Designing a nanobody against YhbY

A protein surface that mixes acidic, basic and uncharged groups poses a chemical problem: a binder has to replace the water around polar atoms, accommodate both kinds of charge and still fit closely. The site considered here, made of helices and loops on the ribosome assembly RNA-binding protein YhbY from Desulfobacterales, was such a surface.

Target sequence: MEKLKGFEKKYLRGLAHGRKPLVLIGQKGVTPALFKAIDAALDTHELIKIKFNDFKEKDQKAAACDDIETQTGAVLVGTIGHMAIFYRPQADPDRRKIIIPGRPAKKNLSNI

Starting nanobody sequence: EVQLVESGGGLVQAGGSLRLSCVASGITGGLNRMAWYRQPPGNERDWVATIGLFKTKYADSVKGRFTVSRDNAKNTLYLQMNSLEPEDTATYYCWDQYRRIWGQGTLVTVSS

Predicted structure:
């Protein structure tokens, strides 16, 4: 997947606006069980919201988001309050659910 | 700087086997979500397999014949290809999902 441009992240944030958070992250942070849930949610939805409960510091949320990107390969496309929005398209272009305007819908993404 | 270098391609008869390697240099912390793609002559690059933190997925055309694995001590991704068919002829590329980098490719030719 080619690196997302700013307007593409804005588009994805807009798509995520009405979605419910699918994963809740509490005081224990991102545990192995939560990484598994995040990975499964990304496989199903490609674009998900994650809610941070009881995180007191900005740095803790940023570190958790970095961990999620590293471990799952998802891209953080933005934060809204206690929500973080992550995007990971299907590896198979033929199975992708979300189409970013201006990008090829199918096989041309695999050539980038 | 991180680089991916594929090797192990070559000429093989139909029904034969081949193991490809993808060595990552400049990485600290090991490999995470990785994939294999292939580009048949005169065609677009197609997805072959993905190995993530918890599971491995395969394109329908290679299921049961190909196996992806990794050795994080060696920063190496592998593709074991069995029961090769002429349709498997392609340049094979490894892909690092998080870092969004491609290898240079290794050519596999399957003769009938």
């Amino acid at each position: 997947m080619e690196k997302l441009k700013g307007f593409e992240k804005k588009y994805l944030r807009g798509l995520a606006h009405g979605r419910k958070p699918l994963v809740l992250i509490g005081q224990k942070g991102v545990t192995p069980a939560l990484f598994k849930a995040i990975d499964a949610a990304l496989d199903t939805h490609e674009l998900i919201k994650i809610k941070f409960n009881d995180f007191k510091e900005k740095d803790q949320k940023a570190a958790a988001c970095d961990d999620i990107e590293t471990q799952t390969g998802a891209v953080l496309v933005g934060t809204i309050g206690h929500m973080a929005i992550f995007y990971r398209p299907q590896a198979d272009p033929d199975r992708r659910k979300i189409i970013i305007p201006g990008r090829p819908a199918k096989k041309n993404l695999s050539n980038i | 700087e991180v680089q991916l270098v594929e090797s192990g391609g070559g000429l093989v008869q139909a029904g034969g086997s081949l193991r490809l390697s993808c060595v990552a240099s400049g990485i600290t912390g090991g490999l995470n979500r990785m994939a294999w793609y292939r580009q048949p002559p005169g065609n677009e690059r197609d997805w072959v397999a993905t190995i993530g933190l918890f599971k491995t997925k395969y394109a329908d055309s290679v299921k049961g014949r190909f196996t992806v694995s990794r050795d994080n001590a060696k920063n190496t991704l592998y593709l074991q290809m069995n029961s090769l068919e002429p349709e498997d002829t392609a340049t094979y590329y490894c892909w690092d999902q998080y870092r969004r980098i491609w290898g240079q490719g290794t050519l596999v030719t399957v003769s009938s």

All structures and changes in binding were predictions, not measurements. Residues were numbered sequentially along each chain, without an antibody scheme. Each mutant was made from, and compared with, the best design so far, called the reference.

1. T to D at position 50, with Q to F at position 97, gave a predicted loss. In the starting nanobody, T50 in CDR2 had grazed target A91, and Q97 in CDR3 had rested on target G73. The mutant could not be placed reliably, so neither substitution could be singled out.

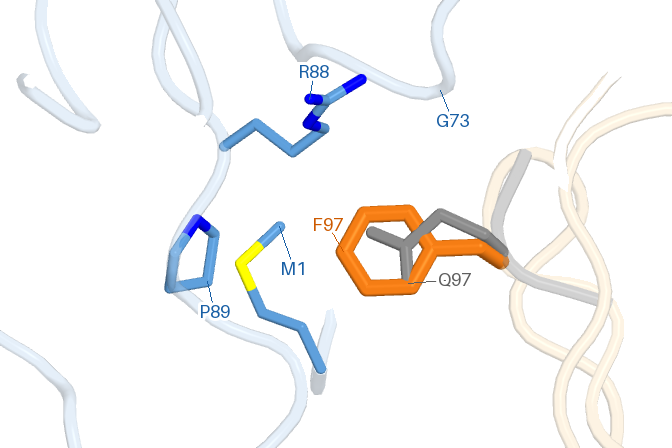
Q to F at position 97, laid onto the earlier pose near target M1, G73, R88 and P89, with the old side chain gray, the new one orange and target residues blue. Only one of the repeated predictions is pictured each time, with dashes for its possible hydrogen bonds; the discussion ignores those that don't recur across predictions.

2. R to S at position 100 gave a large predicted gain and became the reference. The CDR3 arginine had only skimmed target M1, G73 and V75, whereas serine lay against target K3. The pose shifted, and binder Q97 gained a hydrogen bond to the backbone of target G73. Removing a long cation near the target's lysine-bearing N-terminus may have allowed a closer fit.

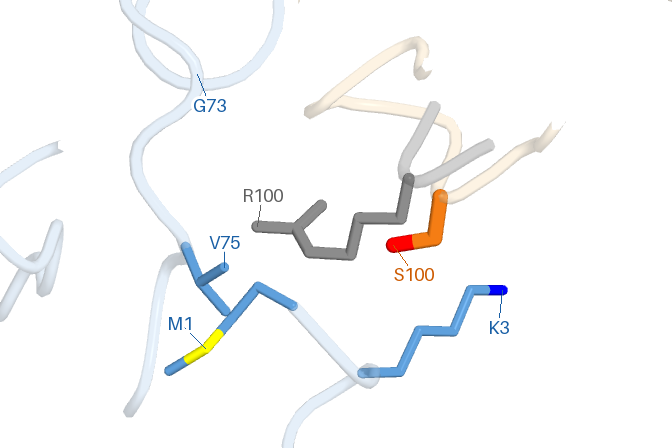
R to S at position 100, with target M1, K3, G73 and V75.

3. With R to D at position 33, predicted affinity fell sharply. The CDR1 arginine had touched target T72, G73 and R88, despite sharing the charge of R88. Aspartate might have seemed complementary, but no dependable pose emerged. Its short reach, or repulsion from target D39, may have outweighed any attraction.

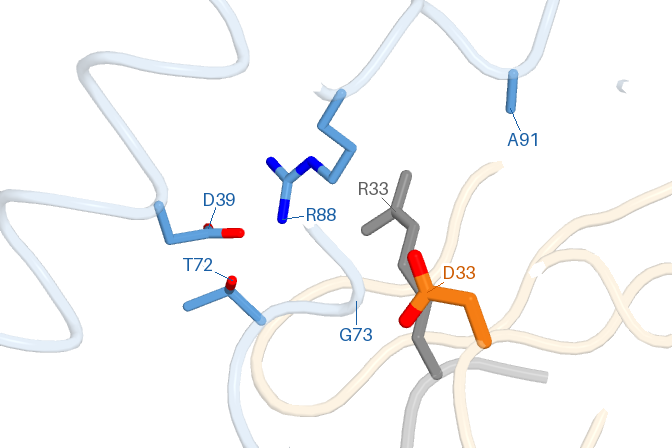
R to D at position 33, with target D39, T72, G73 and R88.

4. S to P at position 100 made the nanobody less likely to bind, by the model. Both residues met target K3, so contacts did not explain the loss. Proline may have constrained the loop unfavorably.

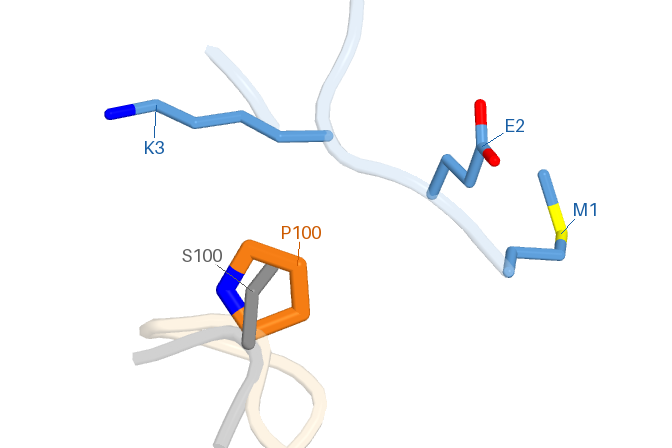
S to P at position 100, with target M1, E2 and K3.

5. R to Q at position 33, with L to I at position 53, raised predicted affinity, and both were carried forward. Glutamine kept contact with target T72 and G73 without placing a positive charge beside R88. Isoleucine settled against target Q71, which leucine had scarcely reached. Either change could have offset the loss of binder Q97's hydrogen bond.

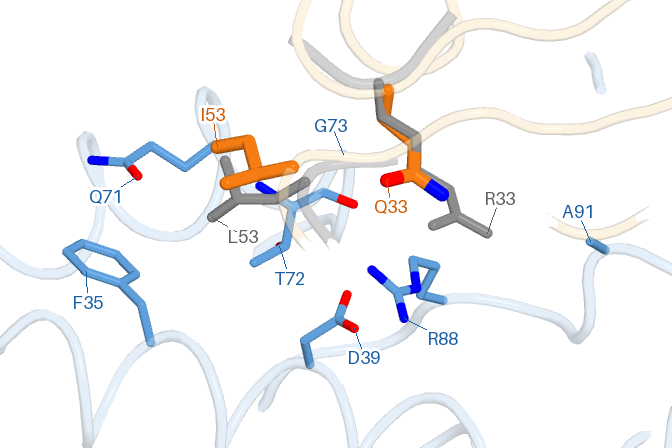
R to Q at position 33 and L to I at position 53, with target Q71, T72, G73 and R88.

6. T to Y at position 50 lowered predicted affinity. Tyrosine kept the contact with target A91, and binder Q33 and Y37 gained hydrogen bonds to the target backbone at Q71 and A91. However, binder N32 lost its packing against target Q71, as did binder W47 against target P93. The larger ring apparently rearranged the interface at a net cost.

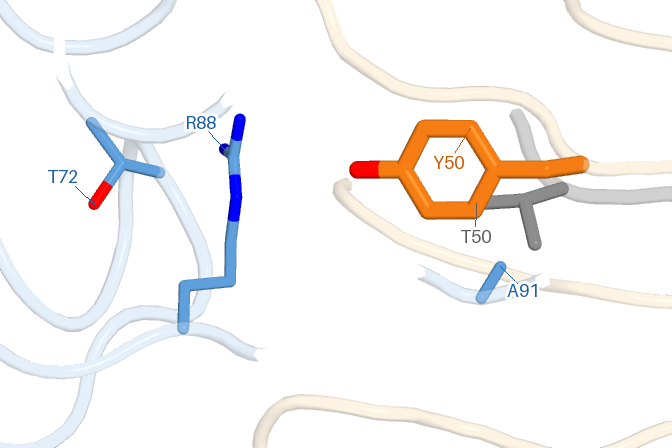
T to Y at position 50, with target T72, R88 and A91.

7. W to M at position 95, with S to W at position 100, brought a large predicted loss. Methionine barely reached target M1, on which binder W95 had rested. The new tryptophan spread across target M1, E2, K3 and V75, but touching more residues than serine did not rescue the pair.

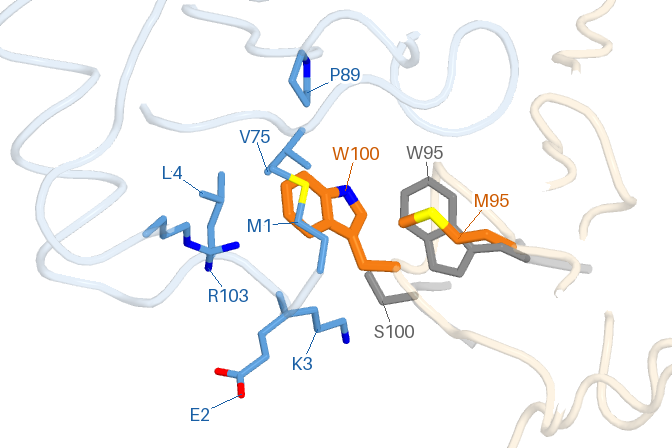
W to M at position 95 and S to W at position 100, with target M1, E2, K3 and V75.

8. N to D at position 32, with F to Y at position 54, made binding much less likely, by the model. Binder N32 had hydrogen-bonded to the backbone of target T70, and binder F54 had lain across target F35, K36 and D39. Aspartate's side chain cannot normally donate such a bond, but without a reliable pose the cause remained uncertain.

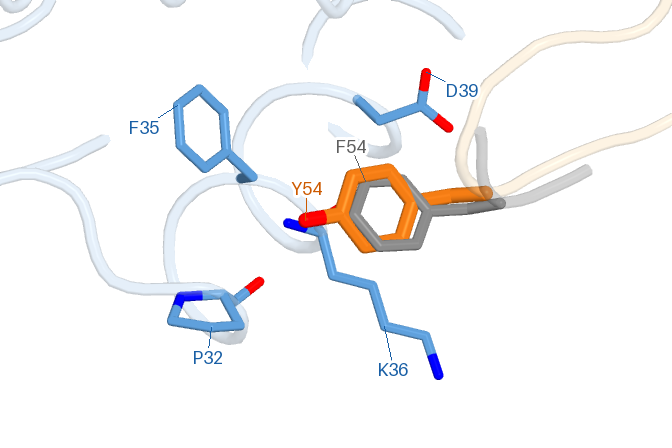
F to Y at position 54, laid onto the earlier pose near target P32, F35, K36 and D39.

9. After Q to L at position 33 and Y to N at position 98, predicted affinity dropped steeply. Glutamine had contacted target T72 and G73, and tyrosine had covered target E69 and T70. The mutant had no trustworthy pose, leaving the two effects unresolved.

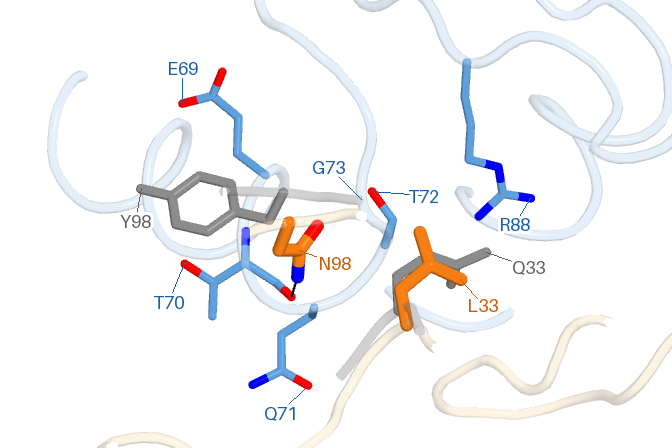
Q to L at position 33 and Y to N at position 98, with target E69, T70, T72 and G73.

10. K to N at position 55, with W to I at position 95, produced a large predicted loss. Lysine's salt bridges to target D39 and D43 gave way to a hydrogen bond to D39, while isoleucine lost hold of target M1. Weaker charge pairing and poorer packing were both plausible causes.

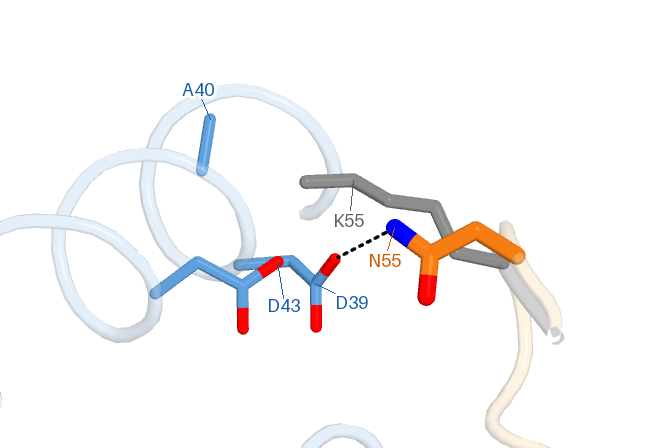
K to N at position 55, with target D39, A40 and D43.

11. N to T at position 32, with W to M at position 95, greatly reduced predicted affinity. Threonine kept the hydrogen bond to target T70, though it leaned on T70 instead of Q71, and methionine still met target M1. These modest differences did not explain so large a loss.

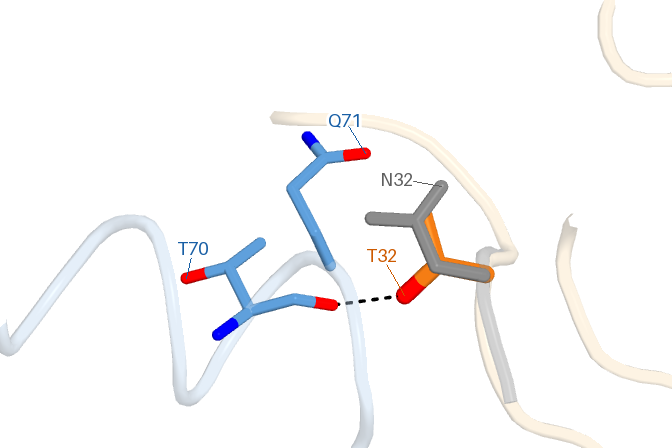
N to T at position 32, with target T70 and Q71.

12. I to F at position 53 left the mutant far less likely to bind, by the model. Isoleucine had fitted against target Q71, whereas phenylalanine yielded no reliable pose. The ring was perhaps too bulky for a space that accepted leucine and isoleucine.

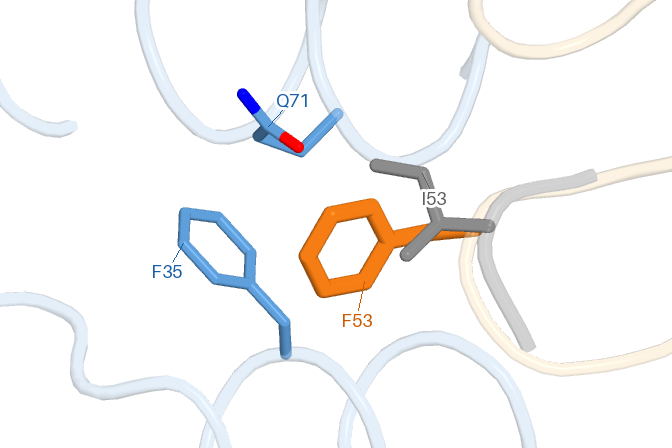
I to F at position 53, with target F35 and Q71.

13. Q to Y at position 33, with S to N at position 100, left predicted affinity essentially unchanged, and the reference stood. Tyrosine retained target T72 and G73 and also reached R88, while asparagine only brushed target M1 and K3. The substitutions may have been neutral or may have cancelled.

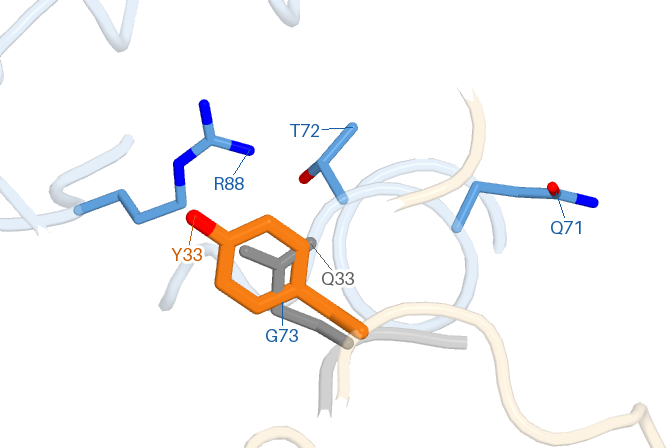
Q to Y at position 33, with target Q71, T72, G73 and R88.

14. Q to V at position 33 caused a large predicted loss. Glutamine had reached target T72 and G73, but the valine mutant could not be placed with confidence. Since arginine, glutamine and tyrosine had been accommodated, this position seemed to need length and a polar tip.

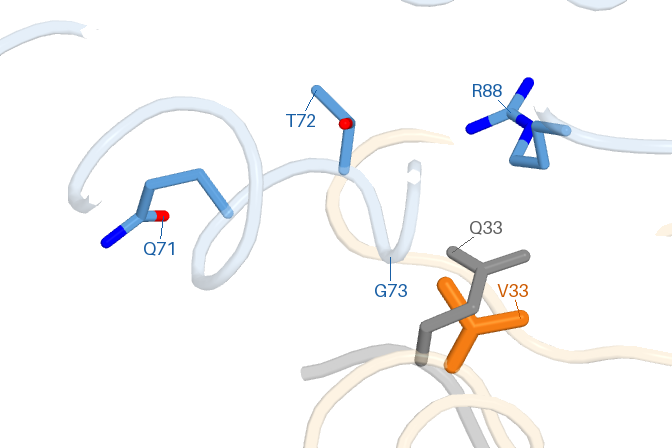
Q to V at position 33, with target Q71, T72, G73 and R88.

15. With F to L at position 54, predicted affinity fell a long way. Phenylalanine had spanned target F35, K36 and D39, while leucine touched only K36. Covering this helix probably depended on the broad ring as well as on hydrophobicity.

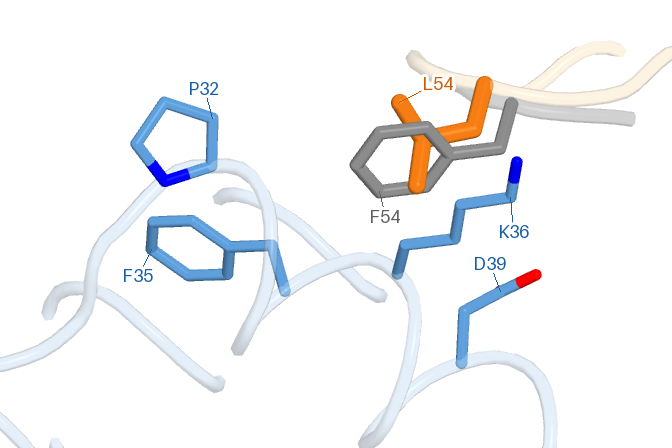
F to L at position 54, with target P32, F35, K36 and D39.

16. Y to R at position 98 gave a large predicted loss. Arginine formed a salt bridge with target D66 and still touched T70, but gave up tyrosine's contact with target E69. The new ion pair apparently did not repay the lost aromatic packing.

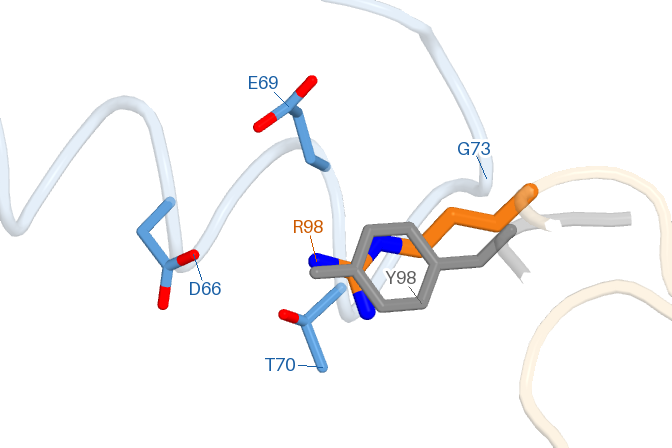
Y to R at position 98, with target D66, E69, T70 and G73.

17. Q to R at position 33, with K to Y at position 57, yielded a predicted gain and became the reference. Tyrosine replaced lysine's salt bridge to target D43 with a hydrogen bond and lay against target D43 and A91. Arginine touched target T72 and the like-charged R88, and binder Q97 regained its hydrogen bond to target G73. The added packing may have helped, although neither substitution was tested alone.

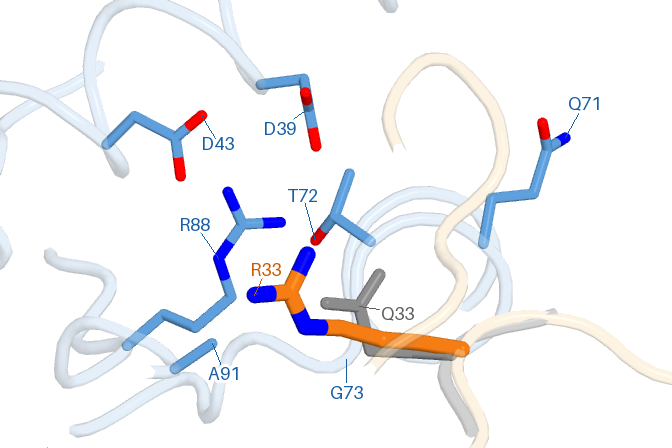
Q to R at position 33, with target D39, D43, T72, G73 and R88.

18. K to Y at position 55, with R to Y at position 99, sharply lowered predicted affinity. Lysine's salt bridge to target D43 was replaced by glancing contacts with target K36, D39 and D43. Position 99 lost only a faint contact with target K3, so the missing salt bridge was the likelier cause, though unproven.

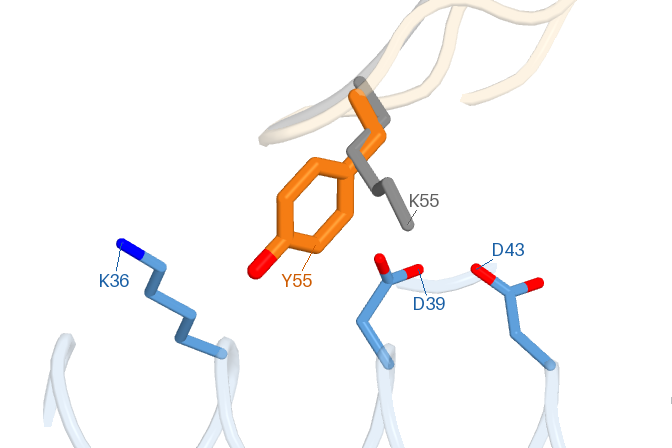
K to Y at position 55, with target K36, D39 and D43.

The best design overall was mutant 17, which was far more likely to bind than the start, by the model, and had a confidently predicted interface. It carried L to I at position 53, K to Y at position 57 and R to S at position 100, with position 33 back at its original arginine.

Final nanobody sequence: EVQLVESGGGLVQAGGSLRLSCVASGITGGLNRMAWYRQPPGNERDWVATIGIFKTYYADSVKGRFTVSRDNAKNTLYLQMNSLEPEDTATYYCWDQYRSIWGQGTLVTVSS

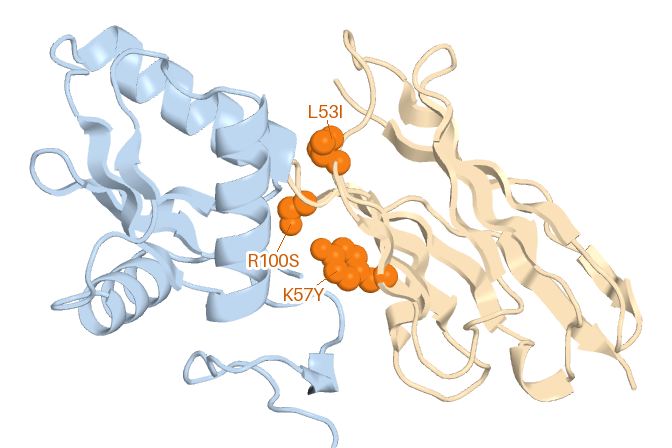
The final complex, with the target pale blue, the binder pale orange and side chains that differ from the start as orange spheres.

Along the target helix bearing F35 to D43, the predictions favored a binder with phenylalanine at position 54, lysine at 55 to pair with target D43, and tyrosine at 57 to hydrogen-bond to that acid and pack against it. Around target E69 to G73, they favored an aliphatic residue at binder position 53, an aromatic ring at 98 and a long, polar-tipped side chain at 33, with the amides of binder N32 and Q97 bonding to the target backbone. Near the target's N-terminus, they favored tryptophan at binder position 95 and a small serine at 100. The preferences at 32, 55, 57, 95 and 97 were less certain because they rested on paired substitutions.

The predictions argued against aspartate or valine at binder position 33, aromatic bulk at 50 or 53, arginine or proline at 100, and giving up the rings at 54 and 98. Extra hydrogen bonds or a new salt bridge brought no predicted gain where they came at the expense of existing packing.